Designing a minibinder against a conjugal transfer protein

The target is a conjugal transfer protein from Ligilactobacillus aviarius.

Target sequence: MLNNQSRKKGGYSLECTQKYVNPTGIFTYCGVMPEPVREYVDGKYTDRILANKVYVMQDTPDSKQNPICVKVLQPNLQELQFGQKLTFDNLLACEFFSGNRKDVYFKADNLHLKEAK

Starting binder sequence: DDERYRLLARQARAFIRAIEDADWVTNSKEYRDLADAMRKLAEILEAGKAGEETTVTAGGKLFRFRLPRSSQ

Modelled complex:
């Protein structure tokens, strides 16, 4: 298990994000139910949801579908359906290097469902 | 509904290929487990056995998938 104490916030940037995805692009929802991120206070998780993790891939006909997991800072997400198209507000990424391993983390302020065709 | 399941299975398998081909995910356990879960989901969909909520286990973790409601 990696030492998590070296994983501080910071290092999120548009430049980092653009290495992996178009931050204003359209994404396809992978169908995994969002994973709530709950508040942790005094050694206990509360019922307060701070964010939801959502798995998506880029909606591109040309090549790279680039899977990502985005921590969306919306406590209450609208219901999502497998294959649904969505966009993000302020999608940002950061890189974390540990040995020969690179982890990329994604966050966004909001997601929006794109109109179904 | 077989056509819808086939479409969803193709999407799941495209996601698996994207994970396997992505150099920035670097074989992380999280994405590897997700790929395994989506492979199991695709097999269930191809067999026509998926329910509106389908659960699979990969890497000791439960993955829950909410499938679109079919017209019944």
């Amino acid at each position: 298990m990696l030492n998590n104490q070296s994983r501080k916030k910071g290092g999120y940037s548009l430049e980092c994000t653009q290495k992996y995805v178009n931050p204003t692009g359209i994404f396809t929802y992978c169908g995994v139910m969002p994973e709530p991120v709950r508040e942790y206070v005094d050694g206990k998780y509360t019922d307060r949801i701070l964010a939801n993790k959502v798995y998506v891939m880029q909606d591109t006909p040309d090549s790279k579908q680039n899977p990502i997991c985005v921590k969306v800072l919306q406590p209450n997400l609208q219901e999502l359906q497998f294959g649904q198209k969505l966009t993000f507000d302020n999608l940002l990424a950061c890189e974390f290097f540990s040995g020969n391993r690179k982890d990329v983390y994604f966050k966004a302020d909001n997601l929006h469902l794109k109109e179904a065709k | 509904d077989d056509e819808r399941y086939r479409l969803l299975a193709r999407q799941a398998r495209a996601f698996i290929r994207a994970i396997e081909d992505a150099d920035w995910v670097t074989n992380s356990k999280e994405y590897r487990d997700l790929a395994d879960a989506m492979r199991k989901l695709a097999e269930i969909l191809e067999a026509g056995k998926a329910g509106e909520e389908t659960t699979v286990t990969a890497g000791g973790k439960l993955f829950r998938f909410r499938l679109p409601r079919s017209s019944q």

All structures and outcomes here are computed predictions, not laboratory measurements.

Trial 1 takes the starting binder as the parent sequence and makes the substitutions A22Y, W24N and L34F. In a binder loop, Ala22 grazes target Pro67 and Trp24 rests against target Tyr20, Pro67 and Val104, while Leu34 in helix 2 meets target Tyr55. Predicted affinity is lower, and the variant cannot be placed reliably on the target. Losing the broad tryptophan ring is a plausible cause, but the three effects cannot be separated.

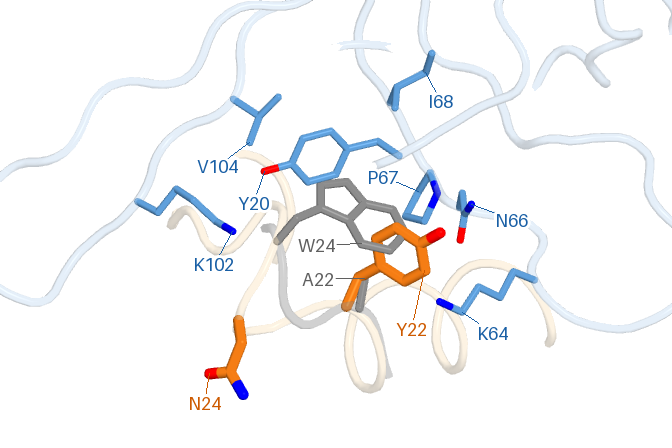
W24N and A22Y laid onto the parent's pose near target Tyr20, Pro67 and Val104, with old side chains gray, new ones orange and target residues blue. These views use one predicted model apiece and draw its polar contacts as dashes; some don't hold up in repeat predictions, and the text doesn't count them.

Trial 2 makes L8V in the binder's helix 1, where leucine lies against target Phe82. Predicted affinity is essentially unchanged, and the parent sequence is kept. Valine also reaches Phe82, so a shorter nonpolar side chain seems sufficient.

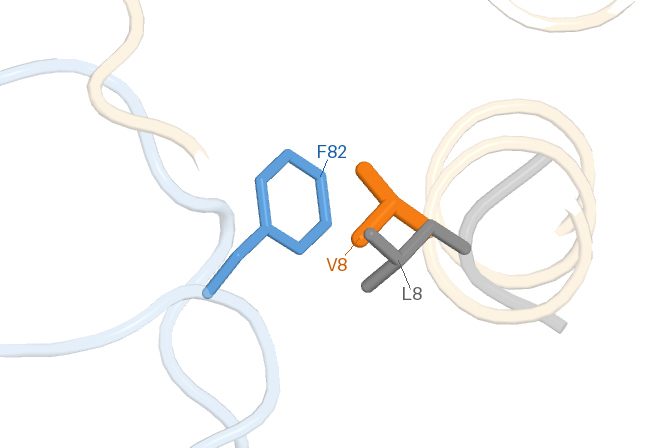
L8V beside target Phe82.

Trial 3 makes Q11L one helical turn along, replacing a glutamine that also touches target Phe82. Predicted affinity is higher, and this variant becomes the parent sequence. Leucine contacts target Thr28 as well as Phe82, and probably suits the aromatic ring better than a polar amide does. Binder Ala12 now meets Phe82 too, and binder Arg66 gains a backbone hydrogen bond to it, although the salt bridge from binder Lys61 to target Glu35 is lost.

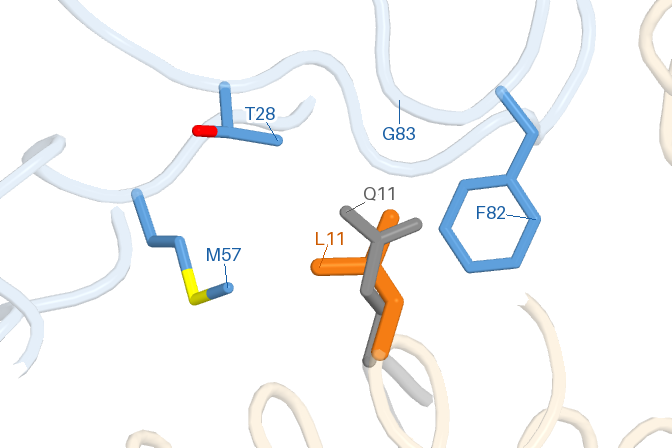
Q11L among target Thr28, Met57 and Phe82.

Trial 4 combines F15L, L41V and F65M. Binder Phe15 in helix 1 covers target Cys30, Val56 and Met57, Leu41 in helix 2 touches target Phe82, and Phe65 in strand 2 lies over target Gly31 and Val32. Predicted affinity is much lower, and no dependable binding arrangement emerges. Trimming three hydrophobic side chains together may leave the interface poorly filled.

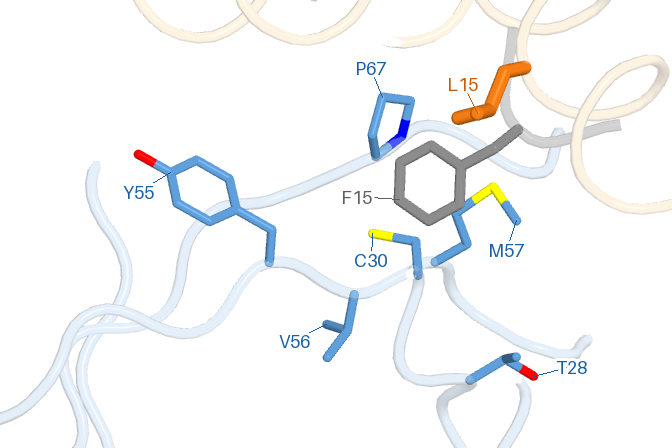
F15L near target Cys30, Val56 and Met57.

In trial 5, A12I enlarges a binder alanine that sits against target Phe82. The result is lower predicted affinity. Isoleucine keeps that contact, and the salt bridge to target Glu35 returns, but binder Arg66 leaves target Gln81. A branched side chain may be too bulky this close to the ring.

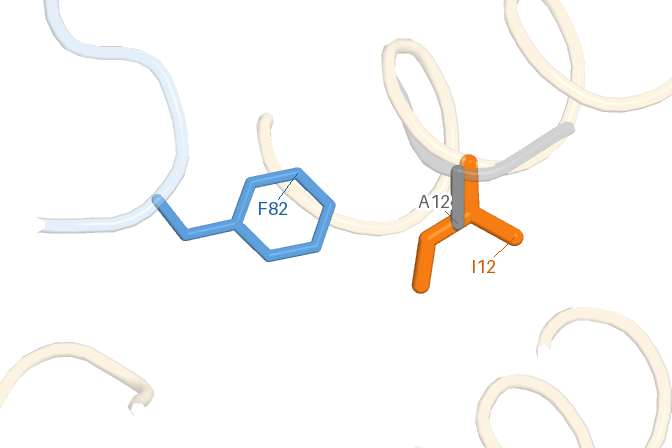
A12I beside target Phe82.

Trial 6 alters helix 2 with E30Y, Y31L and L41D. Binder Glu30 and Tyr31 both lean on target Tyr55, the first hydrogen bonding to it and the second to the backbone of target Cys69. Binder Leu41 meets target Phe82. Predicted affinity falls sharply, and the binder's placement becomes uncertain. A charged aspartate in nonpolar surroundings could be costly, as could losing the ring at position 31.

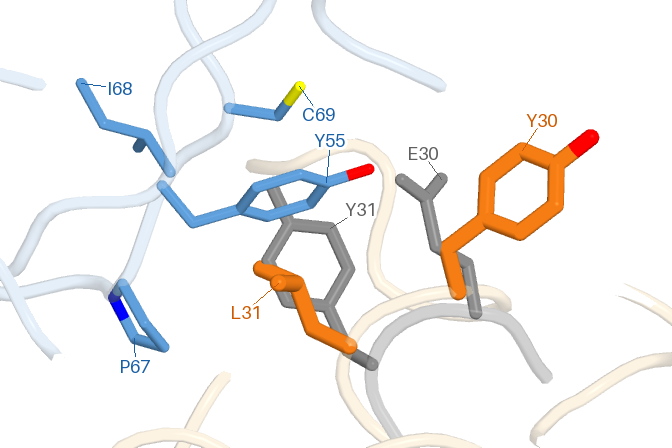
Y31L and E30Y near target Tyr55 and Cys69.

Trial 7 introduces A14Y in helix 1, where alanine only brushes target Met57 and Gln65. Predicted affinity is lower. Tyrosine makes fuller contact with Met57, but binder Ala22 parts from target Pro67. The large ring may gain its own contact at the expense of the fit nearby.

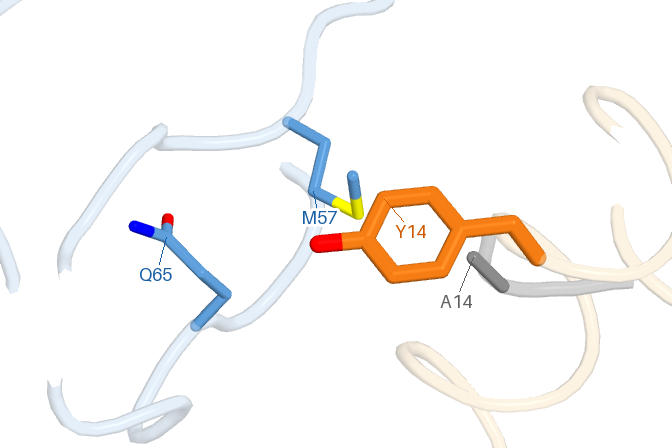
A14Y beside target Met57 and Gln65.

Trial 8 brings together A12F, F15L and P68F. Binder Ala12 and the loop residue Pro68 touch target Phe82, while binder Phe15 covers target Cys30, Val56 and Met57. The variant has much lower predicted affinity, and the binder shifts. Its Phe12 still meets Phe82, but Leu15 retains only Met57, and Phe68 merely skims target Gln81. Two new rings may crowd the area around Phe82, though no single substitution can be blamed.

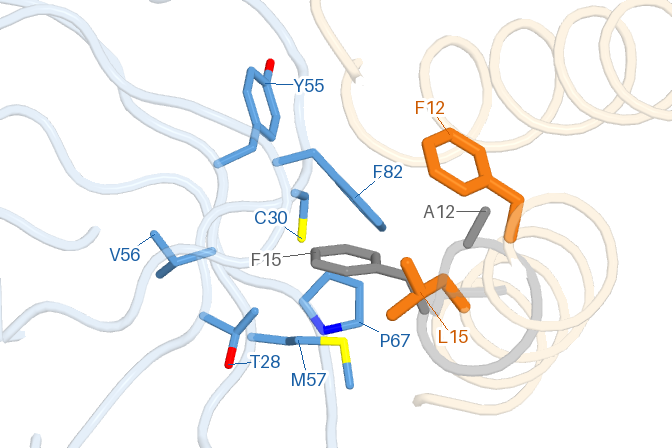
F15L and A12F among target Cys30, Met57 and Phe82.

Trial 9 makes E53D in the binder's strand 1, shortening a glutamate with no consistent target contact. Predicted affinity comes out lower. Aspartate has no lasting partner either, and binder Pro68 gains a contact with target Gln81. These contacts do not explain the loss.

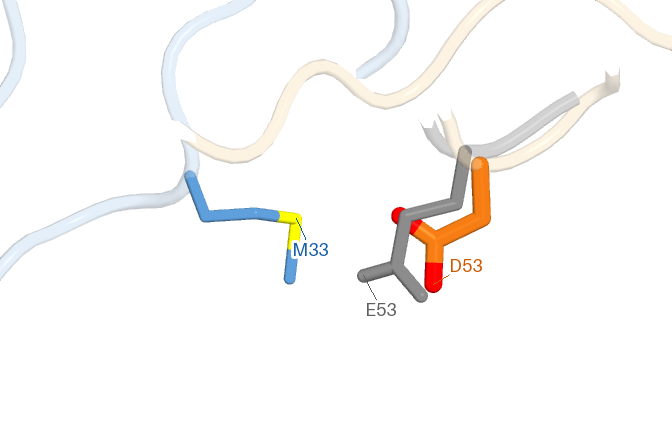
E53D near target Met33.

Trial 10 combines A18Y, F65Y and R66H. Binder Ala18 touches target Pro67, and binder Phe65 covers target Gly31 and Val32. Next along strand 2, Arg66 forms backbone hydrogen bonds with target Gly31 and Phe82 and a salt bridge with target Glu79. Predicted affinity is far lower, with no trustworthy model of the complex. The shorter, mostly neutral histidine is unlikely to keep the salt bridge, and either tyrosine might crowd its site.

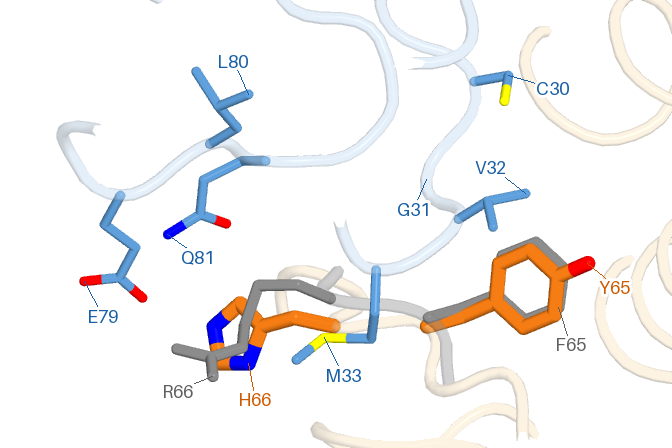
R66H and F65Y near target Gly31, Val32, Met33 and Glu79.

Trial 11 makes E53A, removing the charge from the strand 1 glutamate that lacks a regular target partner. Predicted affinity is lower. Alanine makes no stable contact, while binder Phe63, Arg66 and Pro68 lose touch with target Val32, Gln81 and Phe82, respectively. Since aspartate also falls short, glutamate's length and charge may together support this region indirectly.

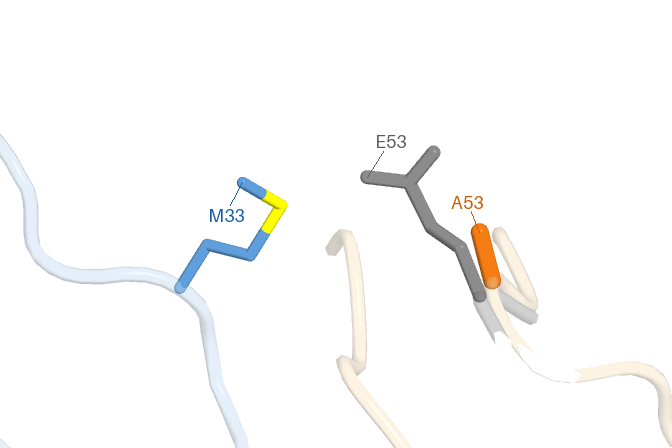
E53A near target Met33.

Trial 12 applies L11G, A12S and R69S. Binder Leu11 touches target Thr28 and shares target Phe82 with Ala12, while the binder's loop residue Arg69 grazes target Gln81. Predicted affinity drops steeply. Gly11 and Ser12 scarcely reach Phe82, binder Met38 and Leu41 lose it, and Ser69 has no regular partner. Stripping the nonpolar cover from this ring is the likely cause, and glycine may also weaken the helix.

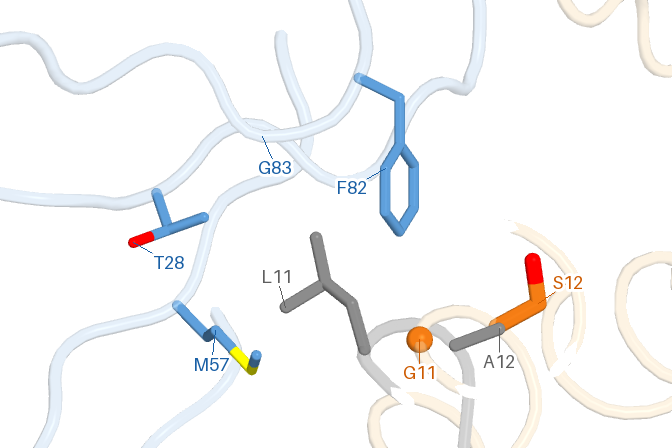
L11G and A12S near target Thr28 and Phe82.

Trial 13 makes L11F, exchanging the binder leucine at target Thr28 and Phe82 for an aromatic residue. Predicted affinity is much lower. Phenylalanine keeps both partners, but binder Ala12 and Met38 lose Phe82. The larger side chain appears to displace its neighbors, suggesting that position 11 depends on shape as well as hydrophobicity.

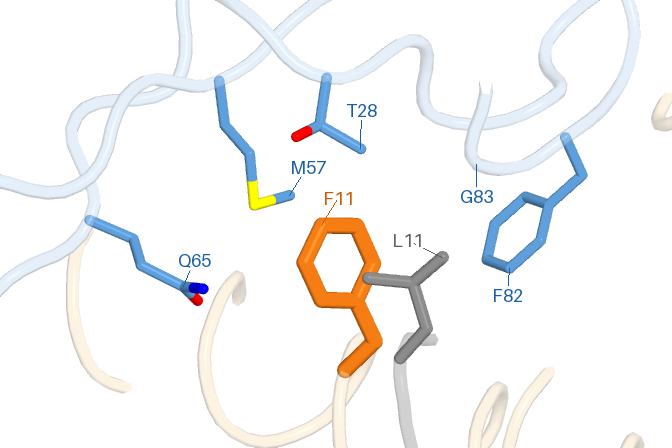
L11F among target Thr28, Met57 and Phe82.

Trial 14 makes E30Y alone, replacing the binder glutamate that touches and hydrogen bonds to target Tyr55. Predicted affinity is about the same, so the parent sequence stays. Tyrosine rests on Tyr55 without the hydrogen bond, and binder Leu34 loses contact with that ring. Aromatic packing may offset these losses. The result also suggests that E30Y by itself does not account for trial 6.

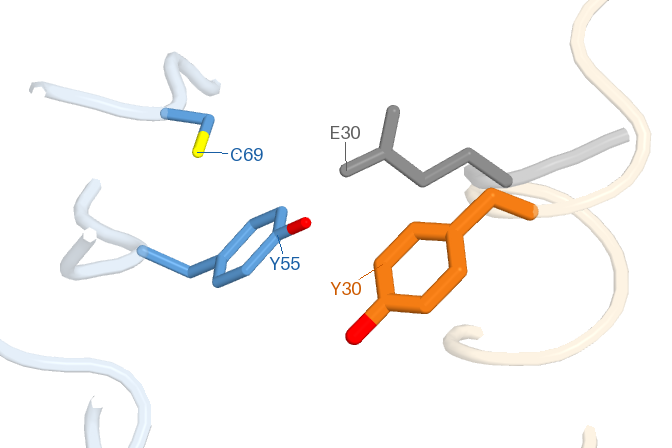
E30Y beside target Tyr55 and Cys69.

Trial 15 combines F15V, Y31F and G51P. Binder Phe15 covers target Cys30, Val56 and Met57, binder Tyr31 meets target Tyr55 and hydrogen bonds to the Cys69 backbone, and Gly51 lies in a binder loop with no consistent target contact. Predicted affinity is higher, and all three substitutions join Q11L in the parent sequence.

Val15 contacts target Cys30, Met57 and Phe82. Phe31 gives up the hydrogen bond but lies against target Tyr55, Pro67 and Ile68, and binder Lys61 gains a hydrogen bond to Tyr55. Pro51 has no regular target partner. Better nonpolar fit or a stiffer loop could contribute, but the credit belongs to the combination.

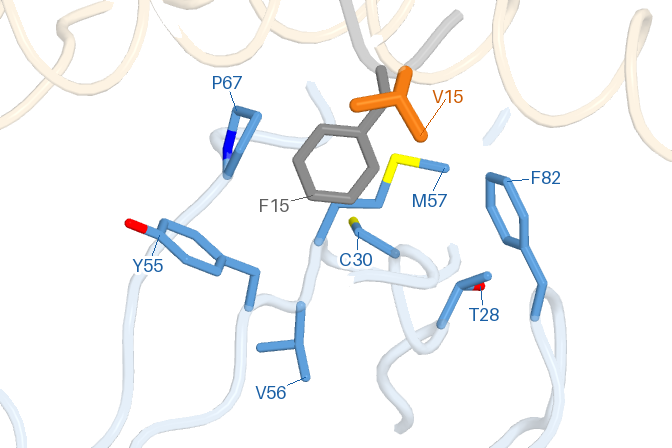
F15V among target Cys30, Met57 and Phe82.

Trial 16 makes T26S, E30A and F63R. Binder Thr26 in a loop touches target Val104, binder Glu30 hydrogen bonds to target Tyr55, and Phe63 in strand 2 rests on target Val32. Much lower predicted affinity follows. Ser26 loses its contact, Ala30 hardly reaches Tyr55, and Arg63 only skims target Val32 and Glu35. The loss may reflect weaker packing at several sites at once.

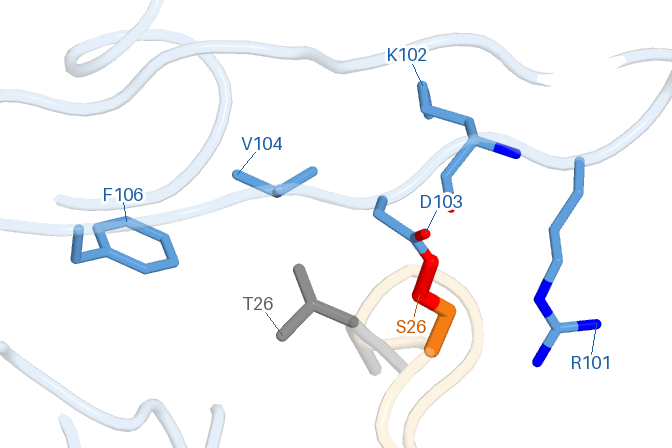
T26S near target Val104 and Phe106.

Trial 17 introduces M38R in helix 2, where methionine spans target Cys30 and Phe82. Predicted affinity is far lower, and the binder finds no well-defined position. Arginine is long and flexible like methionine, but its charge is probably a poor match for this nonpolar patch.

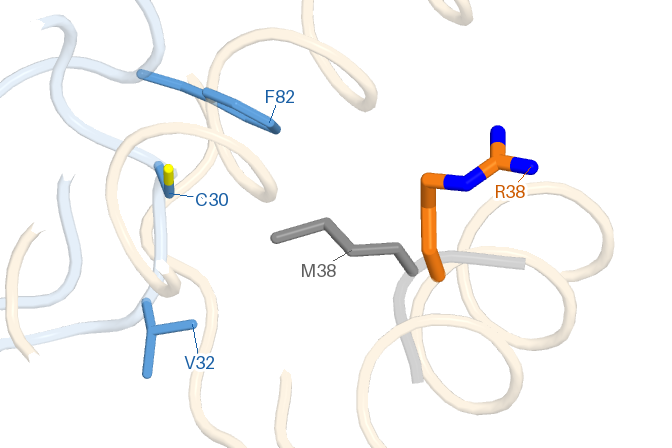
M38R laid onto the parent's pose near target Cys30, Val32 and Phe82.

Trial 18 changes the loop between the binder's helices with A22S, D23Q and N27R. Ala22 touches target Asn66, Asp23 meets target Lys64 and makes a backbone hydrogen bond to Asn66, and Asn27 has no lasting target contact. Predicted affinity holds roughly level, and the substitutions are not carried forward. Ser22 hydrogen bonds to Asn66, Gln23 only brushes Lys64, and Arg27 remains unengaged. One polar interaction may stand in for another.

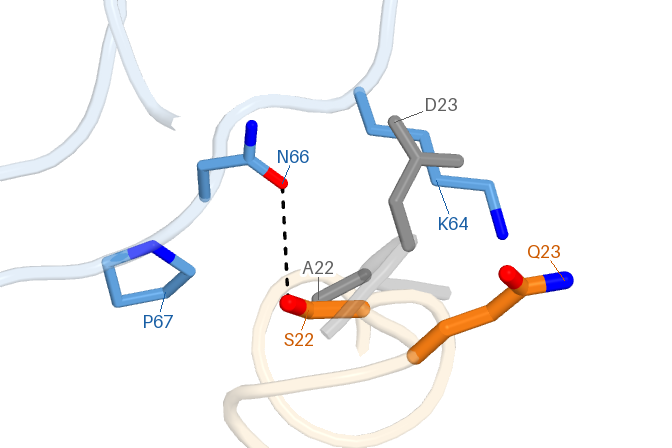
A22S and D23Q beside target Lys64, Asn66 and Pro67.

Trial 19 makes F31W, enlarging the binder ring that lies against target Tyr55, Pro67 and Ile68. Predicted affinity is much lower. Tryptophan keeps those partners and adds target Cys69, but Tyr55 loses its packing with binder Glu30 and its hydrogen bond with binder Lys61, and binder Val15 leaves target Phe82. The bigger ring probably disturbs the surrounding fit.

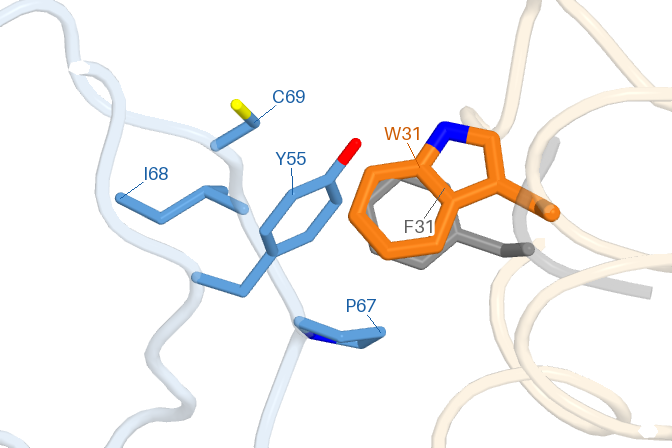
F31W among target Tyr55, Pro67, Ile68 and Cys69.

The best design overall comes from trial 15 and carries Q11L, F15V, Y31F and G51P. Its predicted affinity is much higher than the starting binder's, and its interface is modelled with confidence.

Final binder sequence: DDERYRLLARLARAVIRAIEDADWVTNSKEFRDLADAMRKLAEILEAGKAPEETTVTAGGKLFRFRLPRSSQ

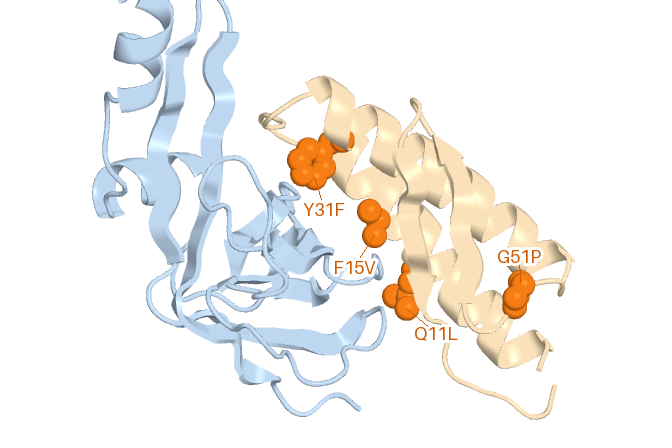
The final complex, with the target pale blue, the binder pale orange and side chains that differ from the start as orange spheres.

The predictions favor a closely fitted nonpolar surface over target Phe82, Cys30 and Met57, supplied by binder Leu8, Leu11, Ala12, Val15 and Met38. Position 11 does best with leucine, position 12 with a small alanine and position 38 with uncharged methionine, while position 8 also accepts valine. Against target Tyr55, Pro67 and Ile68, they favor a single aromatic ring at binder position 31, although phenylalanine's advantage is seen only together with Val15 and Pro51.

Binder Trp24 and Thr26 extend the interface to target Tyr20, Phe106 and Val104. On strand 2, Phe63 and Phe65 cover target Val32, while Arg64 pairs backbone to backbone with target Met33 and Arg66 lies against it. These residues appear worth keeping, though none is tested alone, and glutamate is preferred at binder position 53. Some variation is tolerated at binder positions 22, 23, 27 and 30. The predictions argue against extra bulk at positions 11, 12, 14 and 31, against charge facing the nonpolar patch, and against removing the side chains that cover target Phe82.